Sequential substitutions in an antibody Fv against a SpoIIAA-like protein

The target is a SpoIIAA-like protein from Cytophagales, and the sequence used may be only one domain of it. The binder is an antibody Fv, a paired heavy and light variable domain, and residues are numbered sequentially along each chain. No candidate described here was made or assayed: structures and binding effects alike are computed.

Target sequence: MEAYKSTFQTIRVYEDLKLLAKEWTTDTEYMSEQKFKEEVEKIAEVAEKYKVEKFHDNTTNFLFPISPELQTWVNESIFTRFIGAGLRKYALIVSKEMIAQLSIEQTMEEDNASSFQVKYFDSPEKASEWLQS

Starting heavy and light chains: VH: EVQLQESGPSLVKPSQTLSLTCSVTGDSIILYVWSWIRKFPGNKLEYMGYIAFHLQTQYHPSLKSRISITRDTSKNQYYLQLNSVTTEDTATYYCARGSLEYWGQGTSVTVSS VL: DIVLTQSPATLSVTPGDSVSLSCRASQSIENKLHWYQQKSHESPRLLIKYASQSLSGIPSRFSGSGSGTDFTLSINSVETEDFGMYFCQQSREYLYTFGGGTKLEIK

In silico complex, binder last:
Amino acid sequence: MEAYKSTFQTIRVYEDLKLLAKEWTTDTEYMSEQKFKEEVEKIAEVAEKYKVEKFHDNTTNFLFPISPELQTWVNESIFTRFIGAGLRKYALIVSKEMIAQLSIEQTMEEDNASSFQVKYFDSPEKASEWLQS
Amino acid sequence: EVQLQESGPSLVKPSQTLSLTCSVTGDSIILYVWSWIRKFPGNKLEYMGYIAFHLQTQYHPSLKSRISITRDTSKNQYYLQLNSVTTEDTATYYCARGSLEYWGQGTSVTVSS
Amino acid sequence: DIVLTQSPATLSVTPGDSVSLSCRASQSIENKLHWYQQKSHESPRLLIKYASQSLSGIPSRFSGSGSGTDFTLSINSVETEDFGMYFCQQSREYLYTFGGGTKLEIK
């Protein structure tokens, strides 16, 4: 079901699967830093409310230039809330161009980011398959 | 306890590609932003660019045409590639995490014929 | 882009002196100004973040102040281990810039 929608993103929850699926929009290009913080706090609220364990995060349209400082804040203030909600697997869908920035070994292996696994895909369908495994 | 260590050649010829590796221990490189910074002779620091969690890269405008930052999480390493170097690229190169709270020790690179 | 101008370029002092180092931004950066120390043959070390926030493991003789465009790093009673380079850095924009540095040297 659609749990949240804004100009910048849509969040759907599949409670049977403990899955949060989200997709960013190209309007993120013009998003302020403050608006970005509000949007990711909303993601954390939804994850906590539904105790989600799996993320399907489509970032192919995410155009906001995230600063090093803001990424640190996300890691320390937001990802900790995801972990507390029960996050185990985080699938990121990125563009084919961005996949080329990873080694072949990276695209074939899952990695442990502290308390959860992260894997990158250029296919939403492959991301869903990995989340089911 | 996060530690970063640069490695690569200390001497590169003009027009070649400079390739550096940052090896990270004590945490996974998936999280945070991972940066490259260089210090020129004369103590001028330049922020070269970074790679973010969702693989977005941001590069210094003067370097955009010839820089690449990539990573390999299976090795817990990330990389700098700088194409078509000149003597003006002679510098000490540092890798750093996030808001620059952790730095590598730096590696000195000379571009010379 | 945001230019940071540090002054003085060189500051010669005797251990025990108290000193102030200046960093001026070309436009307002709010409190998004950070100070680093770099000693010879070492990497930069973060001393102060967000203009005035102290850090664990940094001696209390280091303090920062300022906002907007004018920032100051203060060192009360300089010790021999404090000599070296000091840089300011802004994080107001996602591509960081650094000041030109102030060399703190023994008189």

The site combines helical residues (P68, E69, Q71, T72, N75, F79, M98, Q101), strand residues (Y90, L92, D111, A113, F116, V118, Y120) and the loop from F62 to S67. Much of it is greasy, with E69 as an acidic spot at one edge. The heavy chain covers most of this surface. In the starting model, heavy F53 and L55 of CDR-H2 rest on hydrophobic residues, heavy Y50 hydrogen-bonds to the backbone of target I66, and the light chain gathers around target E69. Each candidate below is compared with the baseline, the best design reached by that point.

1. The binder bearing heavy F53G is predicted to stick to the target far worse than the baseline, which is kept. Heavy F53, in CDR-H2, lies against target F79, Y90, L92 and V118, and its backbone hydrogen-bonds to Y120. Glycine has no side chain to fill that greasy pocket, which probably explains the loss. The model does not settle on a reliable placement for the variant.

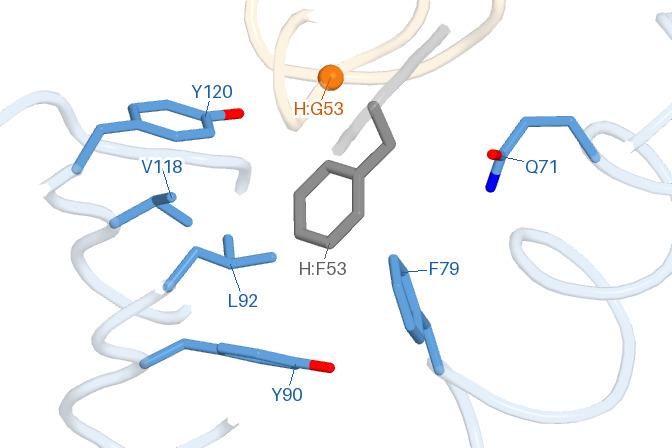
Heavy F53G laid onto the earlier design's pose, with the old side chain gray, the new one orange and target residues Q71, F79, Y90, L92, V118 and Y120 blue. Each close-up shows one of several predicted models, with close polar atoms joined by dashes; the text goes by what most predictions agree on, which may be fewer bonds.

2. Light Y50R on the target: probable impairment, and a large one by prediction, so the baseline stands. Light Y50, in CDR-L2, touches target E69 and hydrogen-bonds to it. Arginine's positive charge might be expected to suit the acidic E69, yet no dependable pose emerges. The contacts offer no clear reason for the result.

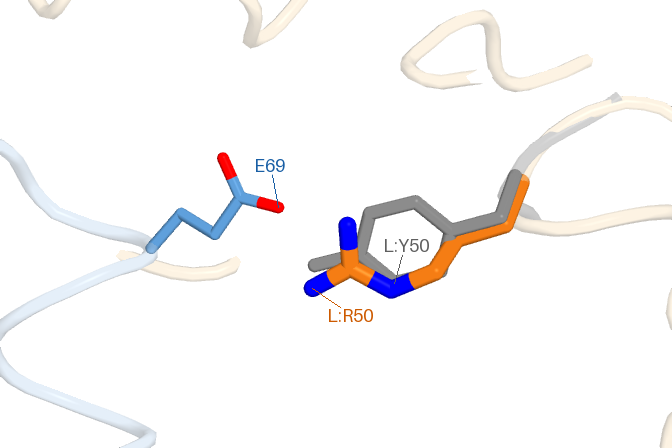
Light Y50R laid onto the earlier design's pose, shown with target residue E69.

3. My guess, following the prediction, is that heavy G98Y weakens binding greatly; the baseline is unchanged. Heavy G98, in CDR-H3, only grazes target P68 and T72. Tyrosine places a large ring where there was almost nothing, and crowding is the likely problem, although the variant's own position is too uncertain to confirm it.

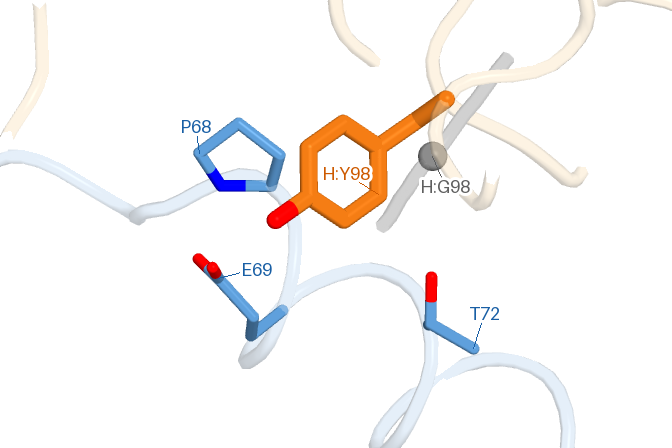
Heavy G98Y, shown with target residues P68, E69 and T72.

4. Assessed with heavy F53L, the binder is predicted to underperform the baseline by a wide margin, and the substitution is dropped. This is again the position facing target F79, Y90, L92 and V118. Leucine is hydrophobic but lacks the aromatic ring, so greasiness alone appears not to be enough here. No trustworthy pose is available to show which contacts survive.

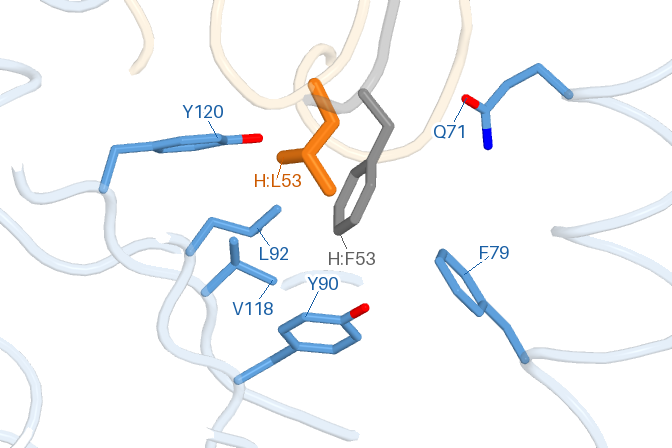
Heavy F53L laid onto the earlier design's pose, shown with target residues Q71, F79, Y90, L92, V118 and Y120.

5. What heavy S28H produces, where the target is concerned, is roughly unaltered binding by prediction, and the baseline is retained. Heavy S28, in CDR-H1, has only a marginal contact with target N112. Histidine reaches N112 and A113, and heavy I30 gains Y120, while light Y96 loses its hydrogen bond to the backbone of E69. The added contact at this edge seems to bring little net benefit.

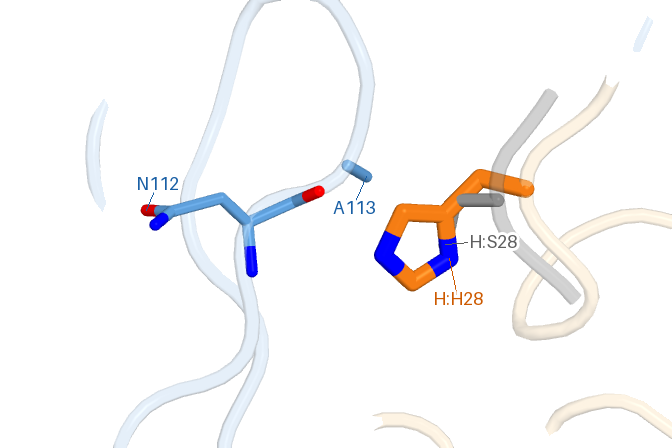
Heavy S28H, shown with target residues N112 and A113.

6. The binder bearing heavy Y50I is predicted to stick to the target far worse than the baseline, which stays in place. Heavy Y50, in CDR-H2, hydrogen-bonds through its side chain to the backbone of target I66 and lies against P68. Isoleucine cannot form that hydrogen bond, a plausible reason for the drop. The variant has no well-defined pose.

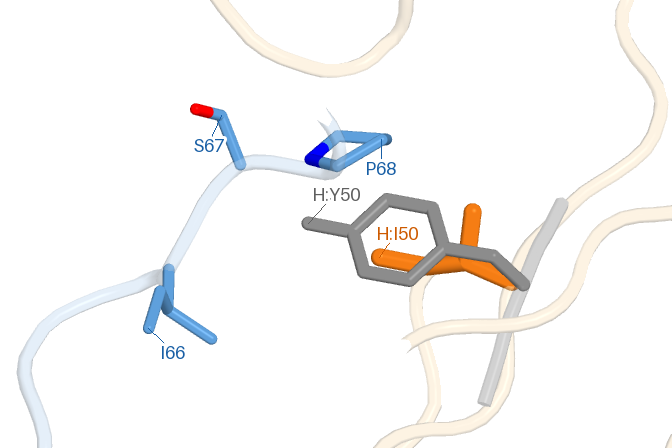
Heavy Y50I laid onto the earlier design's pose, shown with target residues I66, S67 and P68.

7. Heavy L55V on the target: probable impairment, predicted to be large, and the baseline holds. Heavy L55, in CDR-H2, sits among target V94, M98, L102 and Y120. Valine keeps the last three but loses V94, perhaps because it is shorter. Contacts also disappear elsewhere, including light K32's salt bridge with target E33, so the side chain's size may not be the whole story.

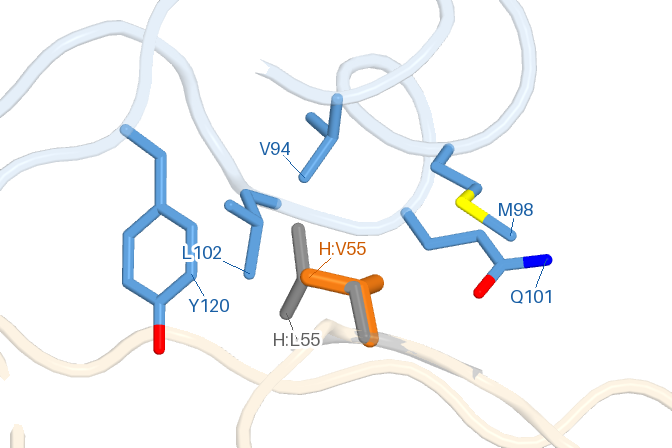
Heavy L55V, shown with target residues V94, M98, Q101, L102 and Y120.

8. My guess, again from the prediction, is that heavy H54F strengthens binding, and it is carried forward into the baseline. Heavy H54, in CDR-H2, touches target F62 and I66. Phenylalanine meets T59, F62 and L92 instead, and a greasy ring probably suits this surface better than histidine. The gain comes despite the loss of two light-chain contacts, K32 with E33 and Y96 with the backbone of E69.

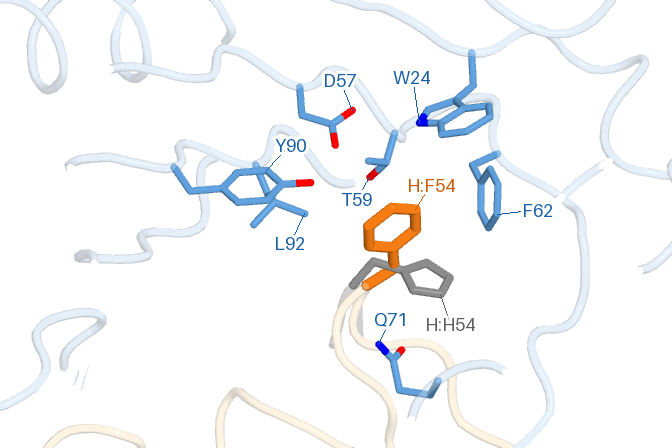
Heavy H54F, shown with target residues W24, D57, T59, F62, Q71, Y90 and L92.

9. Assessed with heavy A52N, the binder is predicted to outperform the baseline, and the substitution joins H54F in the new one. Heavy A52, in CDR-H2, makes only faint contact with target I66 and Q71. Asparagine's polar side chain hydrogen-bonds to the backbone of I66, which alanine cannot do, and this probably helps. Neighbors shift as well: heavy L31 gains F116 and a backbone hydrogen bond to N75, while heavy F54 exchanges T59 and F62 for I66.

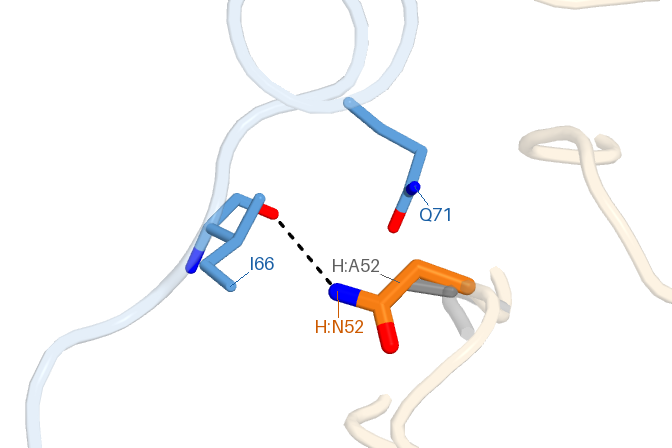
Heavy A52N, shown with target residues I66 and Q71.

10. What heavy L55Y produces, where the target is concerned, is much weaker binding by prediction; the baseline is not altered. In the current model heavy L55 lies against target M98, L102 and Y120. Tyrosine keeps only L102, so the bulkier, more polar side chain seems a poor fit for this pocket. Nearby framework contacts with Q101 and S103 are lost too.

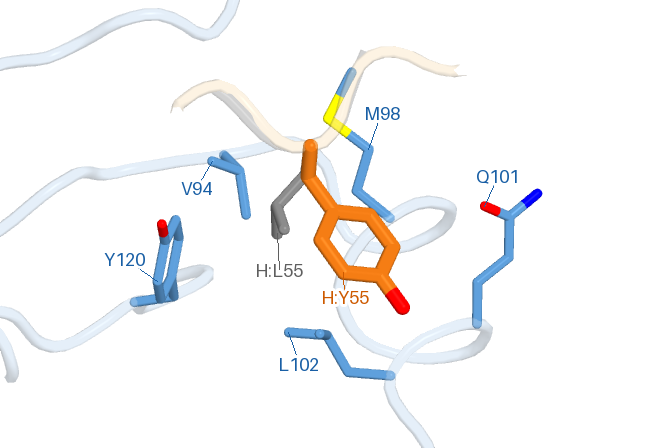
Heavy L55Y, shown with target residues V94, M98, Q101, L102 and Y120.

11. The binder bearing heavy Y32K is predicted to stick to the target about as well as the baseline, which is kept. Heavy Y32, in CDR-H1, rests on target N75, and lysine does the same. With that contact preserved, a neutral result is unsurprising. Small gains appear elsewhere, including a hydrogen bond from heavy S99 to T72, without a clear predicted benefit.

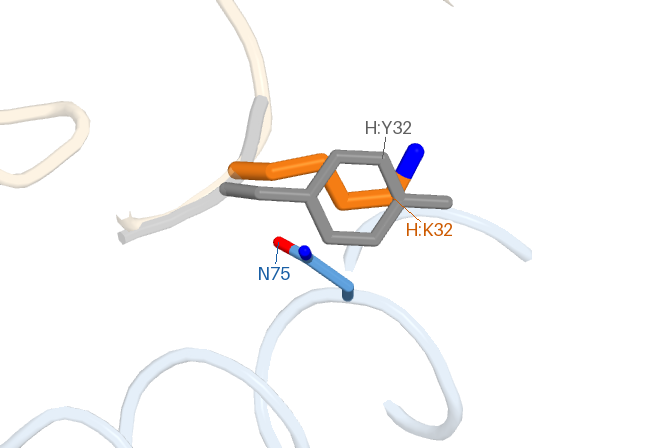
Heavy Y32K, shown with target residue N75.

12. Light Y50L on the target: probable wash, by prediction, and the baseline remains. Light Y50 hydrogen-bonds to target E69, whereas leucine makes no steady contact with the target at all. Light K32's salt bridge with E69 also goes. That so little changes suggests the tyrosine's hydrogen bond contributes modestly, and that its loss alone would not explain the poor showing of arginine here.

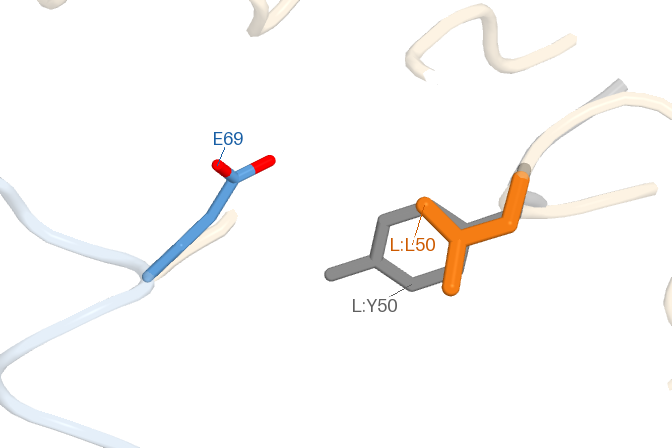
Light Y50L, shown with target residue E69.

13. My guess, in line with the prediction, is that heavy L55D weakens binding severely, and the baseline goes on unchanged. The substitution puts a negative charge where leucine met target M98, L102 and Y120. Burying a charge against largely greasy neighbors is usually costly, which is the likely reason. The model gives no reliable pose.

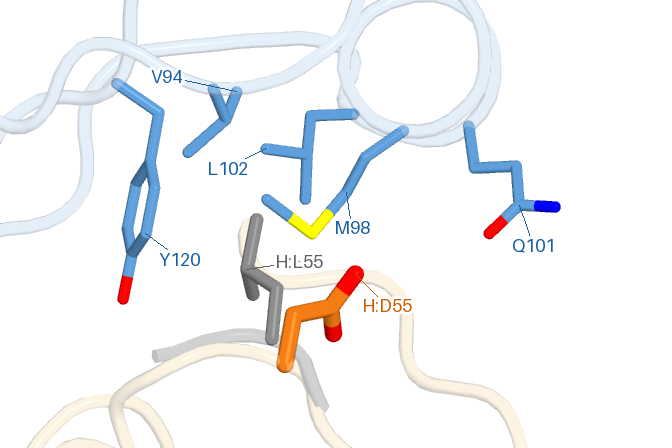
Heavy L55D, shown with target residues V94, M98, Q101, L102 and Y120.

14. Assessed with heavy F53I, the binder is predicted to underperform the baseline, and the substitution is not adopted. Isoleucine keeps target F79, L92 and the backbone hydrogen bond to Y120, and it touches Q71, but it loses Y90 and V118. Like glycine and leucine, it lacks the aromatic ring, which probably fills this pocket more completely.

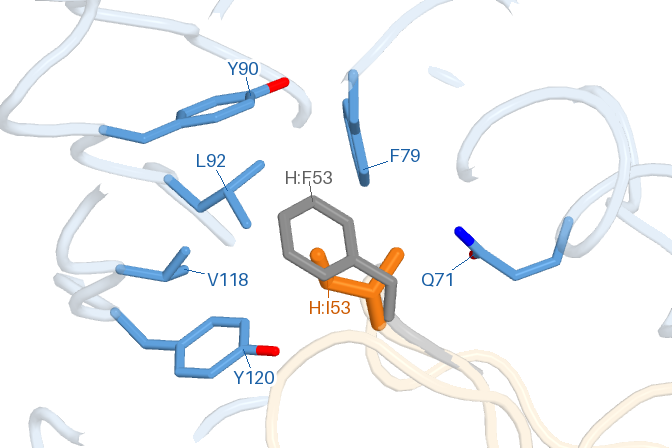
Heavy F53I, shown with target residues Q71, F79, Y90, L92, V118 and Y120.

15. What light K32Y produces, where the target is concerned, is nearly unaltered binding by prediction, so the baseline stays. Light K32, in CDR-L1, forms a salt bridge with target E69. Tyrosine gives up the charge pairing but still lies against E69, and the one contact may roughly offset the other. Two backbone hydrogen bonds from heavy R71, to Q101 and S103, also vanish.

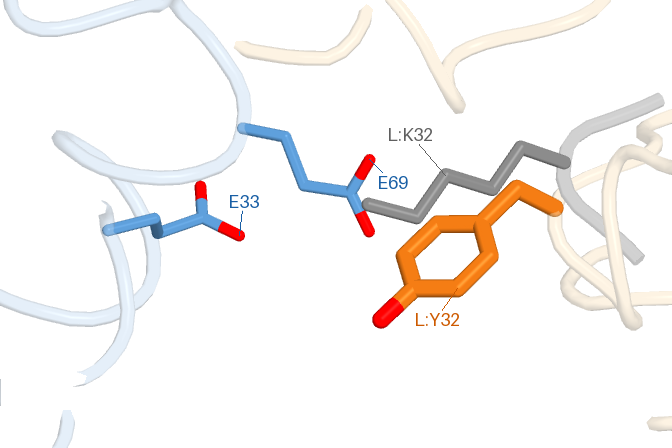
Light K32Y, shown with target residues E33 and E69.

16. The binder bearing heavy L31Q is predicted to stick to the target worse than the baseline, which is retained. Heavy L31, in CDR-H1, touches target F79 and F116, and its backbone hydrogen-bonds to N75. Glutamine keeps the backbone bond and F116 but loses F79. A polar side chain is probably less at home beside these phenylalanines.

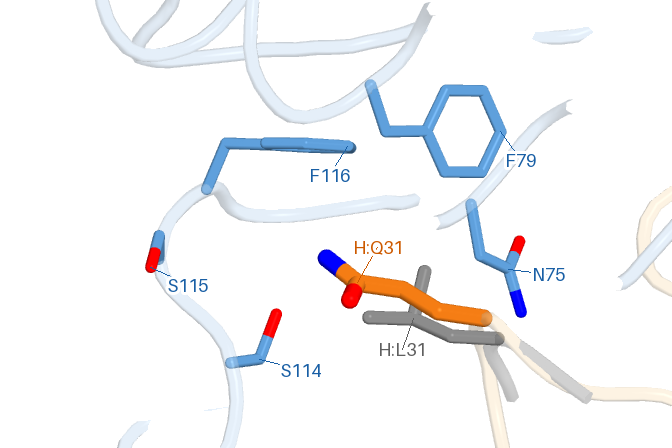
Heavy L31Q, shown with target residues N75, F79, S114, S115 and F116.

17. Heavy V33S on the target: probable improvement, predicted to be large, and it is added to the baseline. Heavy V33, in CDR-H1, lies against target P68 and Q71, and serine touches the same pair. Heavy Y50 gains I66 and S67, and heavy S99 gains a hydrogen bond to T72, while framework contacts with Q101 and S103 are lost. Those changes do not readily account for so large an effect.

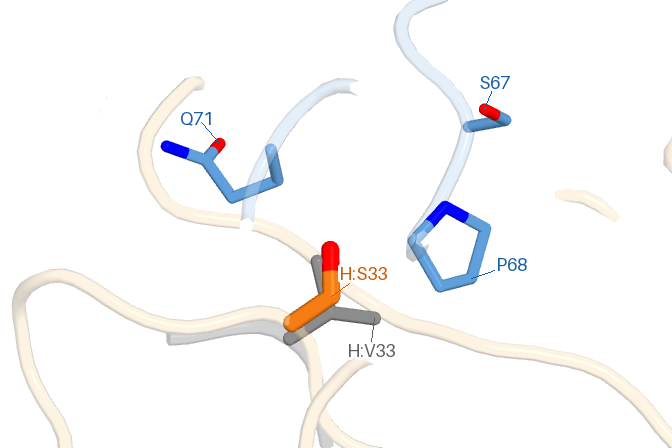
Heavy V33S, shown with target residues S67, P68 and Q71.

The best design overall therefore carries heavy H54F + A52N + V33S, and it is predicted to bind far better than the starting antibody.

Final heavy and light chains: VH: EVQLQESGPSLVKPSQTLSLTCSVTGDSIILYSWSWIRKFPGNKLEYMGYINFFLQTQYHPSLKSRISITRDTSKNQYYLQLNSVTTEDTATYYCARGSLEYWGQGTSVTVSS VL: DIVLTQSPATLSVTPGDSVSLSCRASQSIENKLHWYQQKSHESPRLLIKYASQSLSGIPSRFSGSGSGTDFTLSINSVETEDFGMYFCQQSREYLYTFGGGTKLEIK

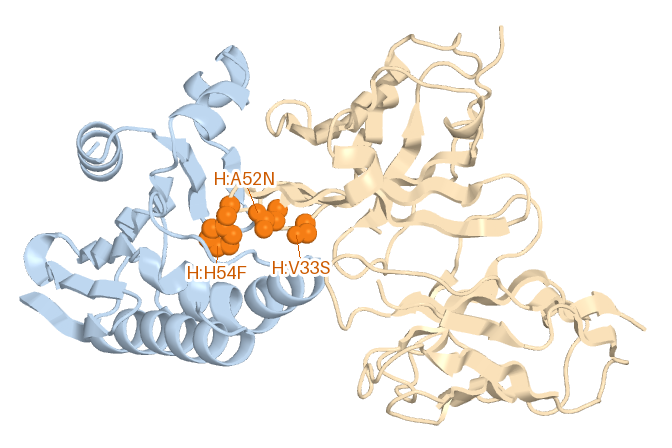
The whole final complex, with the target pale blue, the binder pale orange and the side chains that differ from the start shown as orange spheres.

Taken together, the predictions favor a binder that presents a well-fitted hydrophobic surface from the heavy chain, supported by a few polar contacts. Heavy 53 calls for phenylalanine against target F79, Y90, L92 and V118; glycine, leucine and isoleucine all fall short. Heavy 55 calls for leucine beside M98, L102 and Y120, since a shorter, a bulkier and a charged side chain each do badly. At heavy 31, leucine is favored over glutamine near F79 and F116.

Polar groups pay where they meet the target's backbone. Heavy Y50 and N52 both hydrogen-bond to the backbone of I66, and replacing Y50 with isoleucine is predicted to be very costly. Phenylalanine is preferred to histidine at heavy 54, and serine to valine at heavy 33, though the reason for the latter remains open.

Other positions are more forgiving. Heavy 28 and 32 and light 32 each accept the one substitution tried, and light 50 accepts leucine but not arginine, so charge pairing with E69 should not be assumed to help. The predictions advise against bulk at heavy 98, charge at heavy 55 and loss of the aromatic ring at heavy 53.